The target is a bacterial protein containing a DUF4062 domain, and the sequence used here may be only part of the full protein. Its binding site is a broad surface of helices and loops, with hydrophobic patches set among charged and polar side chains.

Target sequence: MKRKLQVFVSSTFTDLIEERQAAVSAILKAGHIPAGMELFTAADRSQMDIIKNWIDESDVYMLILGGRYGSIEPTTGKSYTELEYDYAVEKGKALFAVVITKDALEKKVKEHGTDFIELKEPKPLADFKDKVLSNMSSFFEDVKDIRLCVHESLSDFSANRKLKGWFQQMKIIDTHHLAEEIKKAK

The starting design was a three-helix minibinder of 63 residues: MREEIEEIIKYLKEKPDDPEAKAFGDELEFLYKQFDGEDDYDEELLLDYAYFNYNKVIEMKKQ

Co-folded model of the target and the binder:
Amino acid sequence: MKRKLQVFVSSTFTDLIEERQAAVSAILKAGHIPAGMELFTAADRSQMDIIKNWIDESDVYMLILGGRYGSIEPTTGKSYTELEYDYAVEKGKALFAVVITKDALEKKVKEHGTDFIELKEPKPLADFKDKVLSNMSSFFEDVKDIRLCVHESLSDFSANRKLKGWFQQMKIIDTHHLAEEIKKAK
Amino acid sequence: MREEIEEIIKYLKEKPDDPEAKAFGDELEFLYKQFDGEDDYDEELLLDYAYFNYNKVIEMKKQ
Repeated sequence: MKRKLQVFVSSTFTDLIEERQAAVSAILKAGHIPAGMELFTAADRSQMDIIKNWIDESDVYMLILGGRYGSIEPTTGKSYTELEYDYAVEKGKALFAVVITKDALEKKVKEHGTDFIELKEPKPLADFKDKVLSNMSSFFEDVKDIRLCVHESLSDFSANRKLKGWFQQMKIIDTHHLAEEIKKAK
Repeated sequence: MREEIEEIIKYLKEKPDDPEAKAFGDELEFLYKQFDGEDDYDEELLLDYAYFNYNKVIEMKKQ
């Protein structure tokens, strides 16, 4: 009976859609559960408490760091992505990060324009990137690098960390909300 | 079953005034199409992913 690990995936969203999809797909193919959705507009303190609870219940935290810092939490002045990362580190989570290469970022900017690069908060992003690179992290050029990093990191954590994960008798997924909404929509 | 995941995807993508649900539906559709026809695909795991993470969407909206 193989333990399913719950993996929280943290990233900015609109600039990293393909990268998130590659990570989520790789986690699922490894037999694990990706958790946490990056919301487009999340920007208040009550959402951060919910996100902290999601990180607490996850076995593994993954960061995908691209060219943008993300939305700012007004009390701290930090992006939500950085707050999530800092919390995961503080809690001693099994953690890994994939960081975009300079060449890959330049390609994204050439293809999509400056919306894929941080123009307003370049110094906070640079500082955050330096912090991430000082810990366990890998670079990515494309989605193949992300898939490889997920595979290697989850294999390592499964072998070398005491992780709870999902066992049959310990986790029951509540299906009532979505199932009832679909039933009513028919 | 595969019909169940297809029904979930359709519902989420068509949900009015819910951009988070629509984004999740688009993601599920991408995953479903990517896994379609693969022998190592665990359809129960994709359903677990869908139900579990929809609850996260609901939690986020209850601020």

All structures and changes in binding described here were computed, not measured. Each trial made substitutions in the working design, meaning the best binder up to that point, and was judged against it.

Trial 1 changed Tyr11 to Leu in the binder's first helix, and the predicted affinity came out behind the starting design's. The tyrosine had rested against the target's Leu178, Glu181, Ile182 and Ala185 and hydrogen-bonded to Glu181. Leucine touched the target's Ala179 and Lys183 instead, and the salt bridge from binder Lys15 to target Glu181 disappeared. A smaller side chain with no hydroxyl probably could not hold this target helix in the same way.

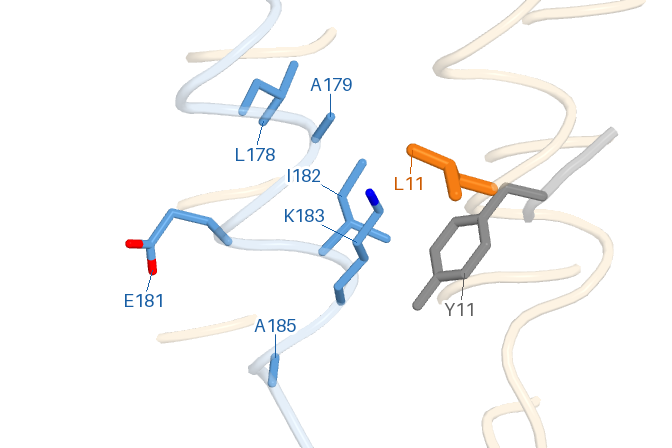
Tyr11 to Leu near target Leu178, Glu181 and Ile182, with the old side chain in gray, the new one in orange and target residues in blue. In every panel, a dashed line is a polar contact in that particular model; a bond that most other predictions lack is treated as absent in the text.

Trial 2 made two substitutions in the third helix, Asn53 to Leu and Asn55 to Tyr. Modelled binding was reduced. The asparagines had hydrogen-bonded to the target's backbone at Pro34 and Asp174, respectively, a job that suits small amides. The leucine found no stable partner, the tyrosine lay against target Met170, and the binder shifted on the site.

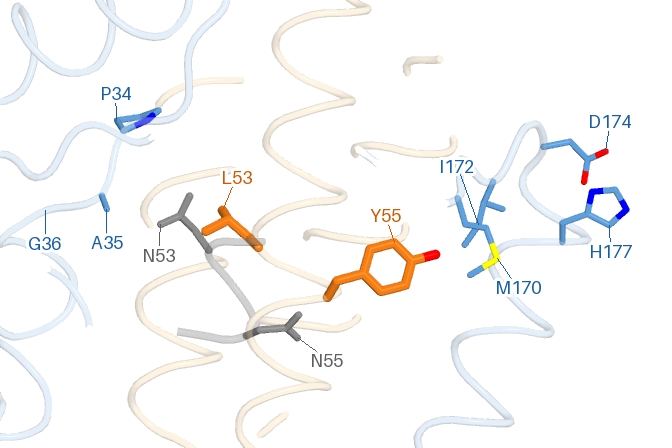
Asn53 to Leu and Asn55 to Tyr, with target Pro34, Met170 and Asp174.

Trial 3 combined Glu27 to Ile in the second helix with Leu45 to Trp in the third, giving what was predicted to be a looser partner. The isoleucine gained a contact with target Glu38. Leu45 had nestled among the target's Lys4, Leu28, Gly31 and Ile33, whereas tryptophan kept only Lys4 and Gly31. It may have been too bulky for this hydrophobic patch, though neither substitution was tested alone.

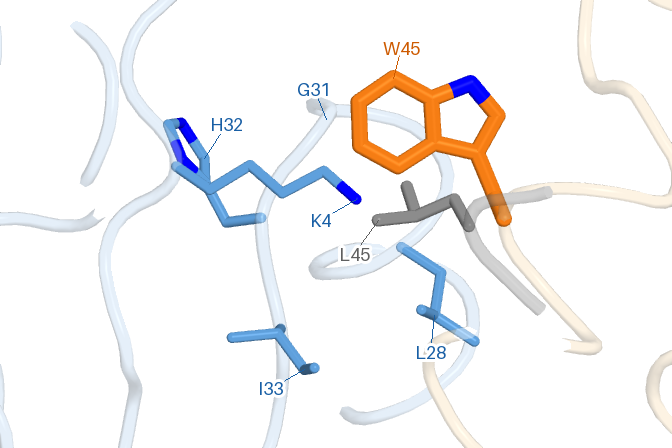
Leu45 to Trp, with target Lys4, Leu28, Gly31 and Ile33.

Trial 4 changed Phe30 to Tyr in the second helix and Glu59 to Ile in the third. Its computed affinity fell behind the working design's. Either ring at position 30 lay against target Gln21, but isoleucine could not replace the glutamate's hydrogen bond to target Trp54. Binder Gln34 also lost its hydrogen bond to target Ser25.

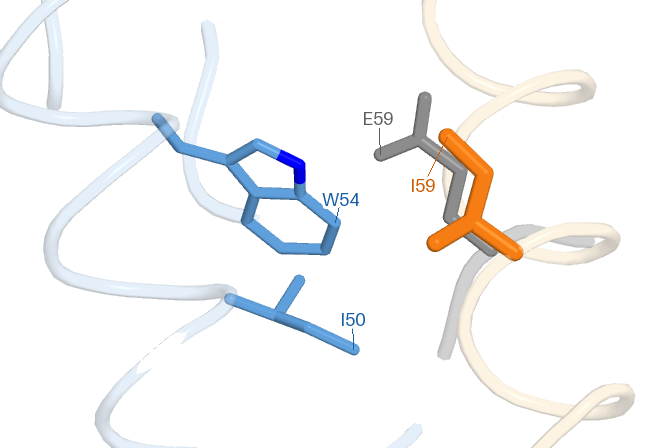
Glu59 to Ile, with target Ile50 and Trp54.

Trial 5 changed Glu20 to Gln in the second helix and Phe35 to Ile in the following loop. Predicted binding improved, and both substitutions entered the working design. Gln20 only grazed target Leu39, and Ile35 gave up the phenylalanine's contacts with target Ser25, Leu28 and Lys29. The benefit may have been indirect: although some polar contacts were lost, binder Tyr41 took over the target's Leu28 and Lys29, and binder Glu27 formed a salt bridge with target Arg20.

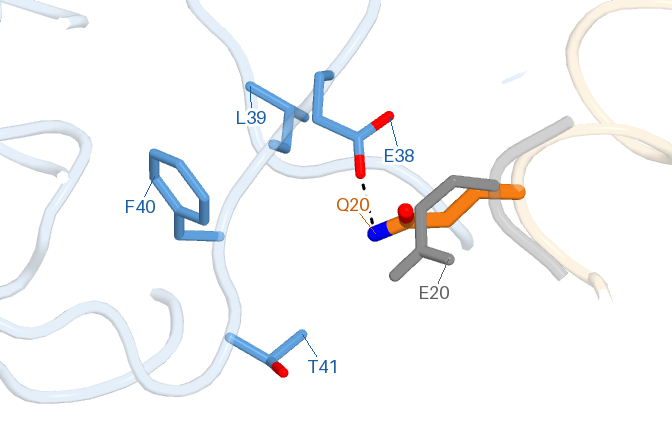
Glu20 to Gln, with target Leu39 and Phe40.

Trial 6 introduced Phe30 to Tyr and Leu31 to His in the second helix, plus Asp42 to Gln in the third. The result was modelled as a tighter partner, and all three were kept. Tyr30 stayed against target Gln21, while His31 retained the leucine's contacts with target Val24, Ser25 and Leu28 and added Gln21. Gln42 hydrogen-bonded to the backbone of target Leu28, which the shorter aspartate had not engaged. No one substitution could be given the credit.

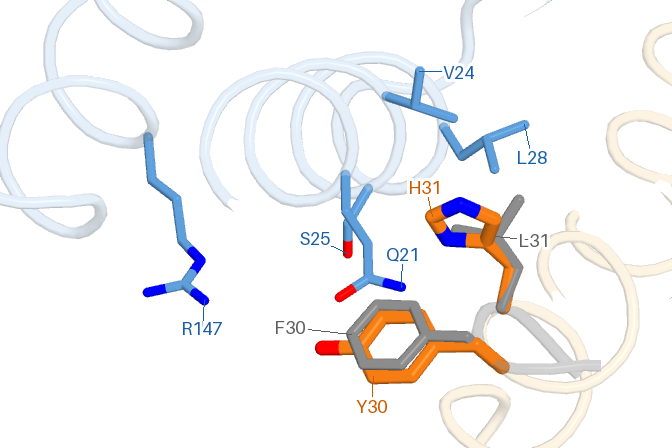
Leu31 to His and Phe30 to Tyr, with target Gln21, Val24, Ser25 and Leu28.

Trial 7 changed Glu7 to Leu in the first helix. Predicted affinity came out about even, so the working design stood. The glutamate had touched target Ile182 and formed a salt bridge with target Lys186, while leucine merely brushed Ile182. That bridge was probably worth little, as is common for charge pairs that compete with water.

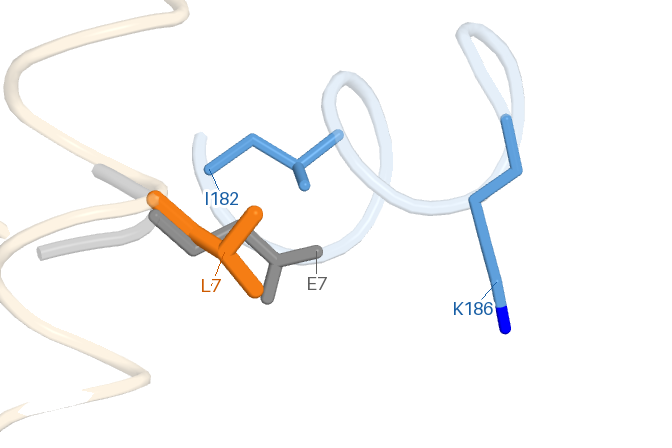
Glu7 to Leu, with target Ile182 and Lys186.

Trial 8 paired Leu45 to Ala with Tyr54 to Leu, both in the third helix. Computed binding dropped sharply. Alanine still touched the target's Leu28 and Gly31 but no longer reached Lys4 or His32. At position 54, leucine kept target Leu178 and added Ile182, but lost the tyrosine's contacts with His177 and Glu181, including the hydrogen bond to the latter. The binder shifted, perhaps because two separate supports had shrunk at once.

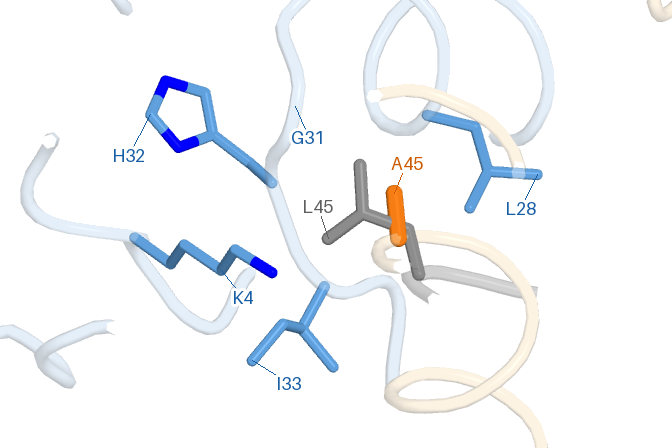
Leu45 to Ala, with target Lys4, Leu28, Gly31 and His32.

Trial 9 made Gln20 to Thr and Tyr54 to Gln. The variant was expected to bind about as tightly as the working design and was not adopted. Threonine lost Gln20's hydrogen bonds to target Asp44 and the backbone of target Leu39, and Gln54 touched only target Leu178. Binder Ile58 gained contacts with target Leu178 and Glu181, which may have compensated, but the contacts did not fully explain the tie.

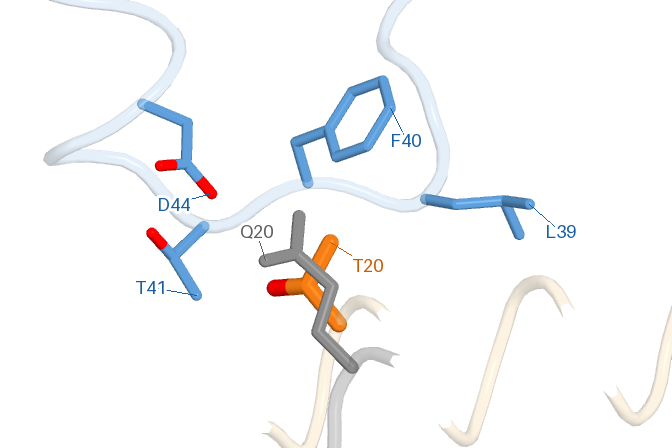
Gln20 to Thr, with target Leu39, Thr41 and Asp44.

Trial 10 tested Tyr54 to Leu alone, and its predicted affinity trailed the working design's. Leucine traded the tyrosine's partners for target Ile182, which binder Glu7 and Ile8 no longer touched. Since glutamine had been tolerated here in trial 9, this rearrangement may have mattered more than the missing hydrogen bond. The steeper fall in trial 8 suggested that alanine at position 45 had added a cost of its own.

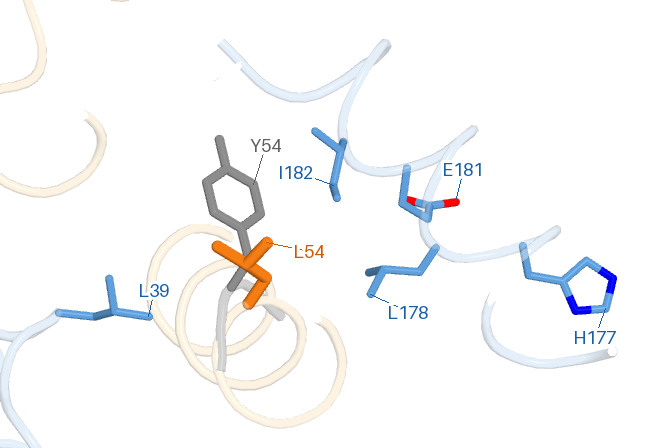
Tyr54 to Leu, with target His177, Leu178, Glu181 and Ile182.

Trial 11 combined Tyr11 to Trp with Gln20 to Glu and Phe24 to Gln in the second helix. Binding weakened in the prediction. Tryptophan covered much of the tyrosine's patch but lost target Ala185 and the hydrogen bond to target Glu181, which also lost its polar links to binder Lys15 and Tyr54. Glu20 touched target Met37 and Leu39 but no longer bonded to target Asp44, plausibly because both were now acidic. Position 24 made only glancing contact either way.

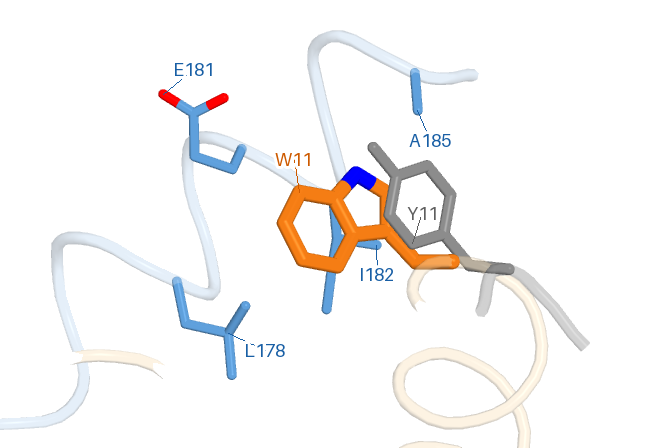
Tyr11 to Trp, with target Leu178, Glu181, Ile182 and Ala185.

Trial 12 changed Tyr49 to His in the third helix, making a much looser partner in the model. The tyrosine had spanned target Val24 and Pro34. Histidine stayed against Pro34 and hydrogen-bonded to its backbone, but no longer reached Val24. The new bond was apparently a poor exchange for a larger ring covering nonpolar surface.

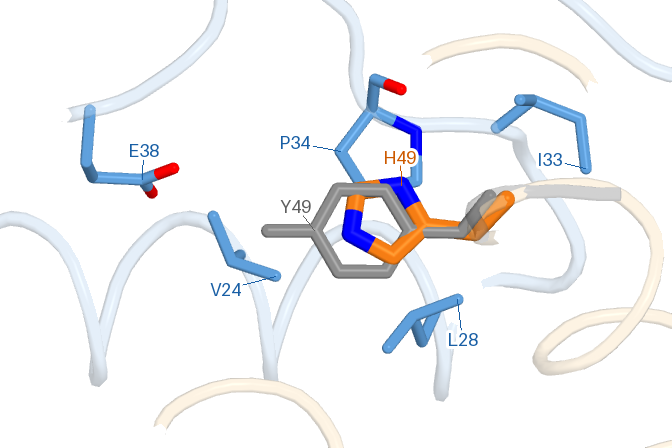
Tyr49 to His, with target Val24, Leu28 and Pro34.

Trial 13 changed Glu27 to Tyr. Its predicted affinity came out ahead, and it became the working design. The glutamate had hydrogen-bonded to target Gln21 but sat close to the like charge of target Glu38. Tyrosine lay across the target's Arg20, Gln21, Val24 and Glu38 and hydrogen-bonded to Glu38. It likely helped by turning a repulsion into an attraction while covering more surface.

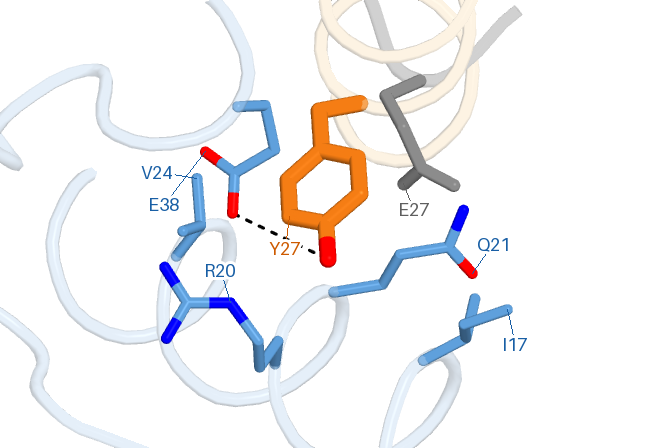
Glu27 to Tyr, with target Arg20, Gln21, Val24 and Glu38.

Trial 14 changed Gln34 to Glu in the second helix and Asp48 to Leu in the third. Modelled binding was greatly reduced. Both original residues had only skimmed the target, whereas Glu34 hydrogen-bonded to target Ser25 and Leu48 settled against target Lys4, Ile33 and Ile173. These local gains did not explain the result. The cost may have come from a shift of the whole binder, whose Gln20 and Phe24 both left target Leu39.

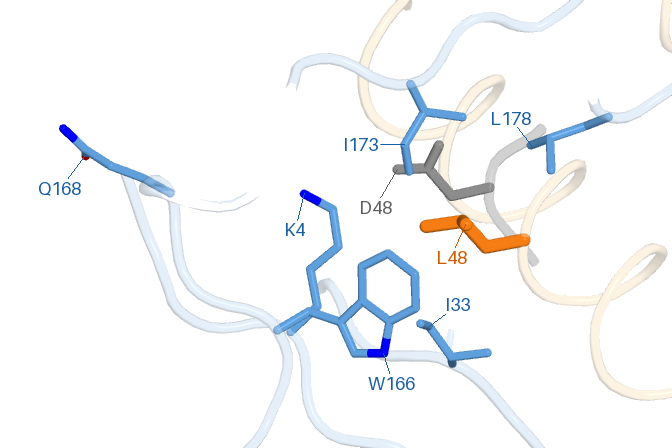
Asp48 to Leu, with target Lys4, Ile33 and Ile173.

Trial 15 brought together Glu7 to Leu, Leu45 to Ala and Tyr54 to Leu, and the prediction was for a looser partner. Position 7 exchanged target Ile182 and Lys186 for Thr175, position 45 lost target Lys4, Leu28 and Ile33, and position 54 kept only target Leu178. As in trial 8, the binder shifted, and here its Tyr11 lost the hydrogen bond to target Glu181.

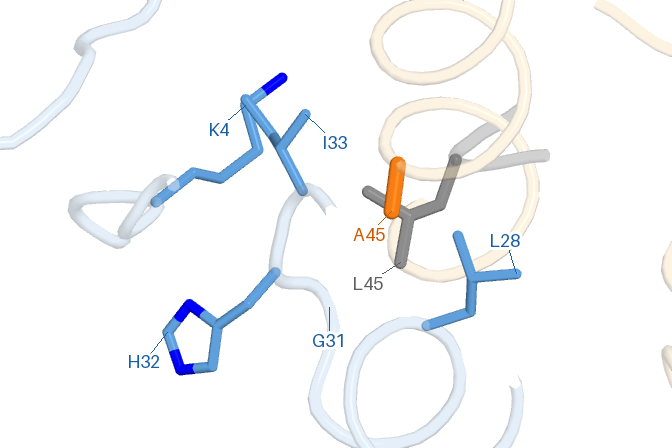
Leu45 to Ala, with target Leu28, Gly31, His32 and Ile33.

Trial 16 made Asp48 to Gln, Phe52 to Tyr and Lys61 to Arg along the third helix. Computed affinity was roughly level, and none was carried forward. Position 48 still only brushed the target, and arginine reproduced the lysine's contacts, including a salt bridge with target Asp44. Tyr52 kept the ring against target Gln6 and Trp166 and added hydrogen bonds to target Gln6, Trp54 and Glu57. Those bonds may only have repaid the cost of removing a hydroxyl from water.

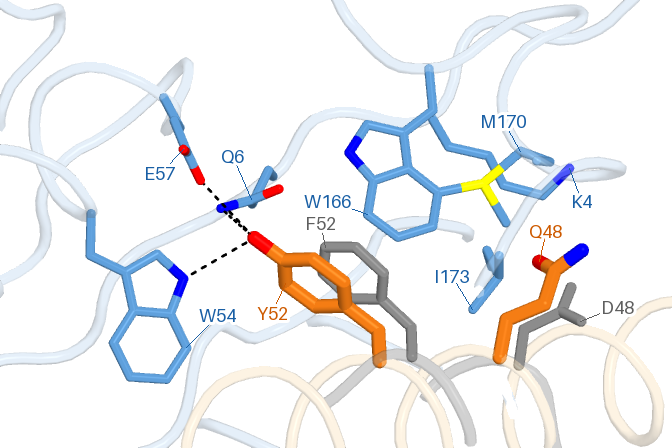
Phe52 to Tyr and Asp48 to Gln, with target Gln6, Trp54, Glu57 and Trp166.

Trial 17 tested Tyr11 to Trp alone, and predicted binding fell steeply. Tryptophan again kept the target's Leu178, Glu181 and Ile182 while losing Ala185 and the hydrogen bond to Glu181. With leucine also unfavorable here, the site seemed to prefer tyrosine's particular shape and hydroxyl to hydrophobic bulk alone.

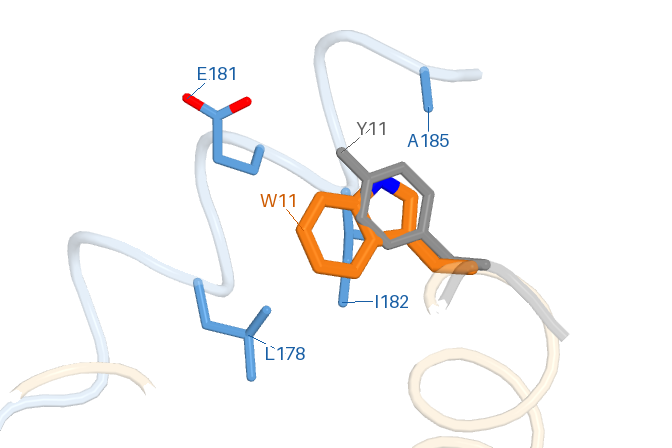
Tyr11 to Trp beside target Leu178, Glu181, Ile182 and Ala185.

The best design overall was the one from trial 13, which was predicted to bind far better than the start and had a confidently modelled interface. It carried Glu20 to Gln, Glu27 to Tyr, Phe30 to Tyr, Leu31 to His, Phe35 to Ile and Asp42 to Gln.

Final sequence: MREEIEEIIKYLKEKPDDPQAKAFGDYLEYHYKQIDGEDDYQEELLLDYAYFNYNKVIEMKKQ

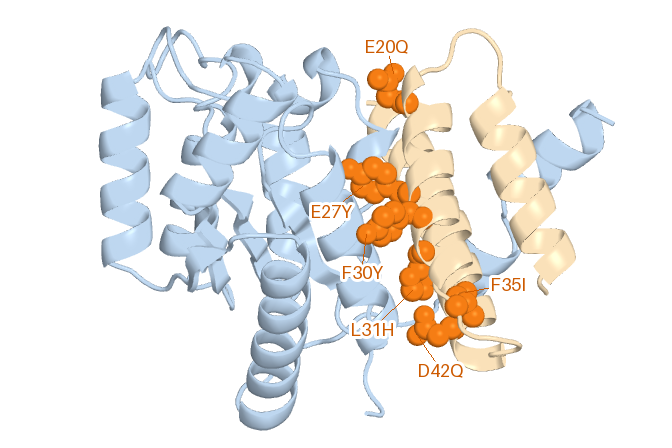
The final complex, with the target in pale blue, the binder in pale orange and the side chains that differ from the start as orange spheres.

For this target, the predictions favor tyrosines where nonpolar surface meets an acidic side chain: binder Tyr11 and Tyr54 at target Leu178 and Glu181, and binder Tyr27 at target Val24 and Glu38. Position 54 has some latitude, since glutamine was tolerated in one combination while leucine was consistently unfavorable. The predictions also favor the large ring of binder Tyr49 across target Val24 and Pro34, and a medium-sized hydrophobic residue, binder Leu45, against target Leu28 and Ile33. Support for the binder's backbone-binding amides, Gln42, Asn53 and Asn55, is less direct because they were changed only in groups, as were its Gln20, Tyr30, His31 and Ile35.

The predictions argue against placing an acid beside target Glu38, swapping binder Tyr11 for leucine or tryptophan, putting a smaller polar ring at position 49, or making position 45 much larger or smaller. They also suggest judging each new contact by what happens to the rest of the interface, since local gains often came with losses elsewhere.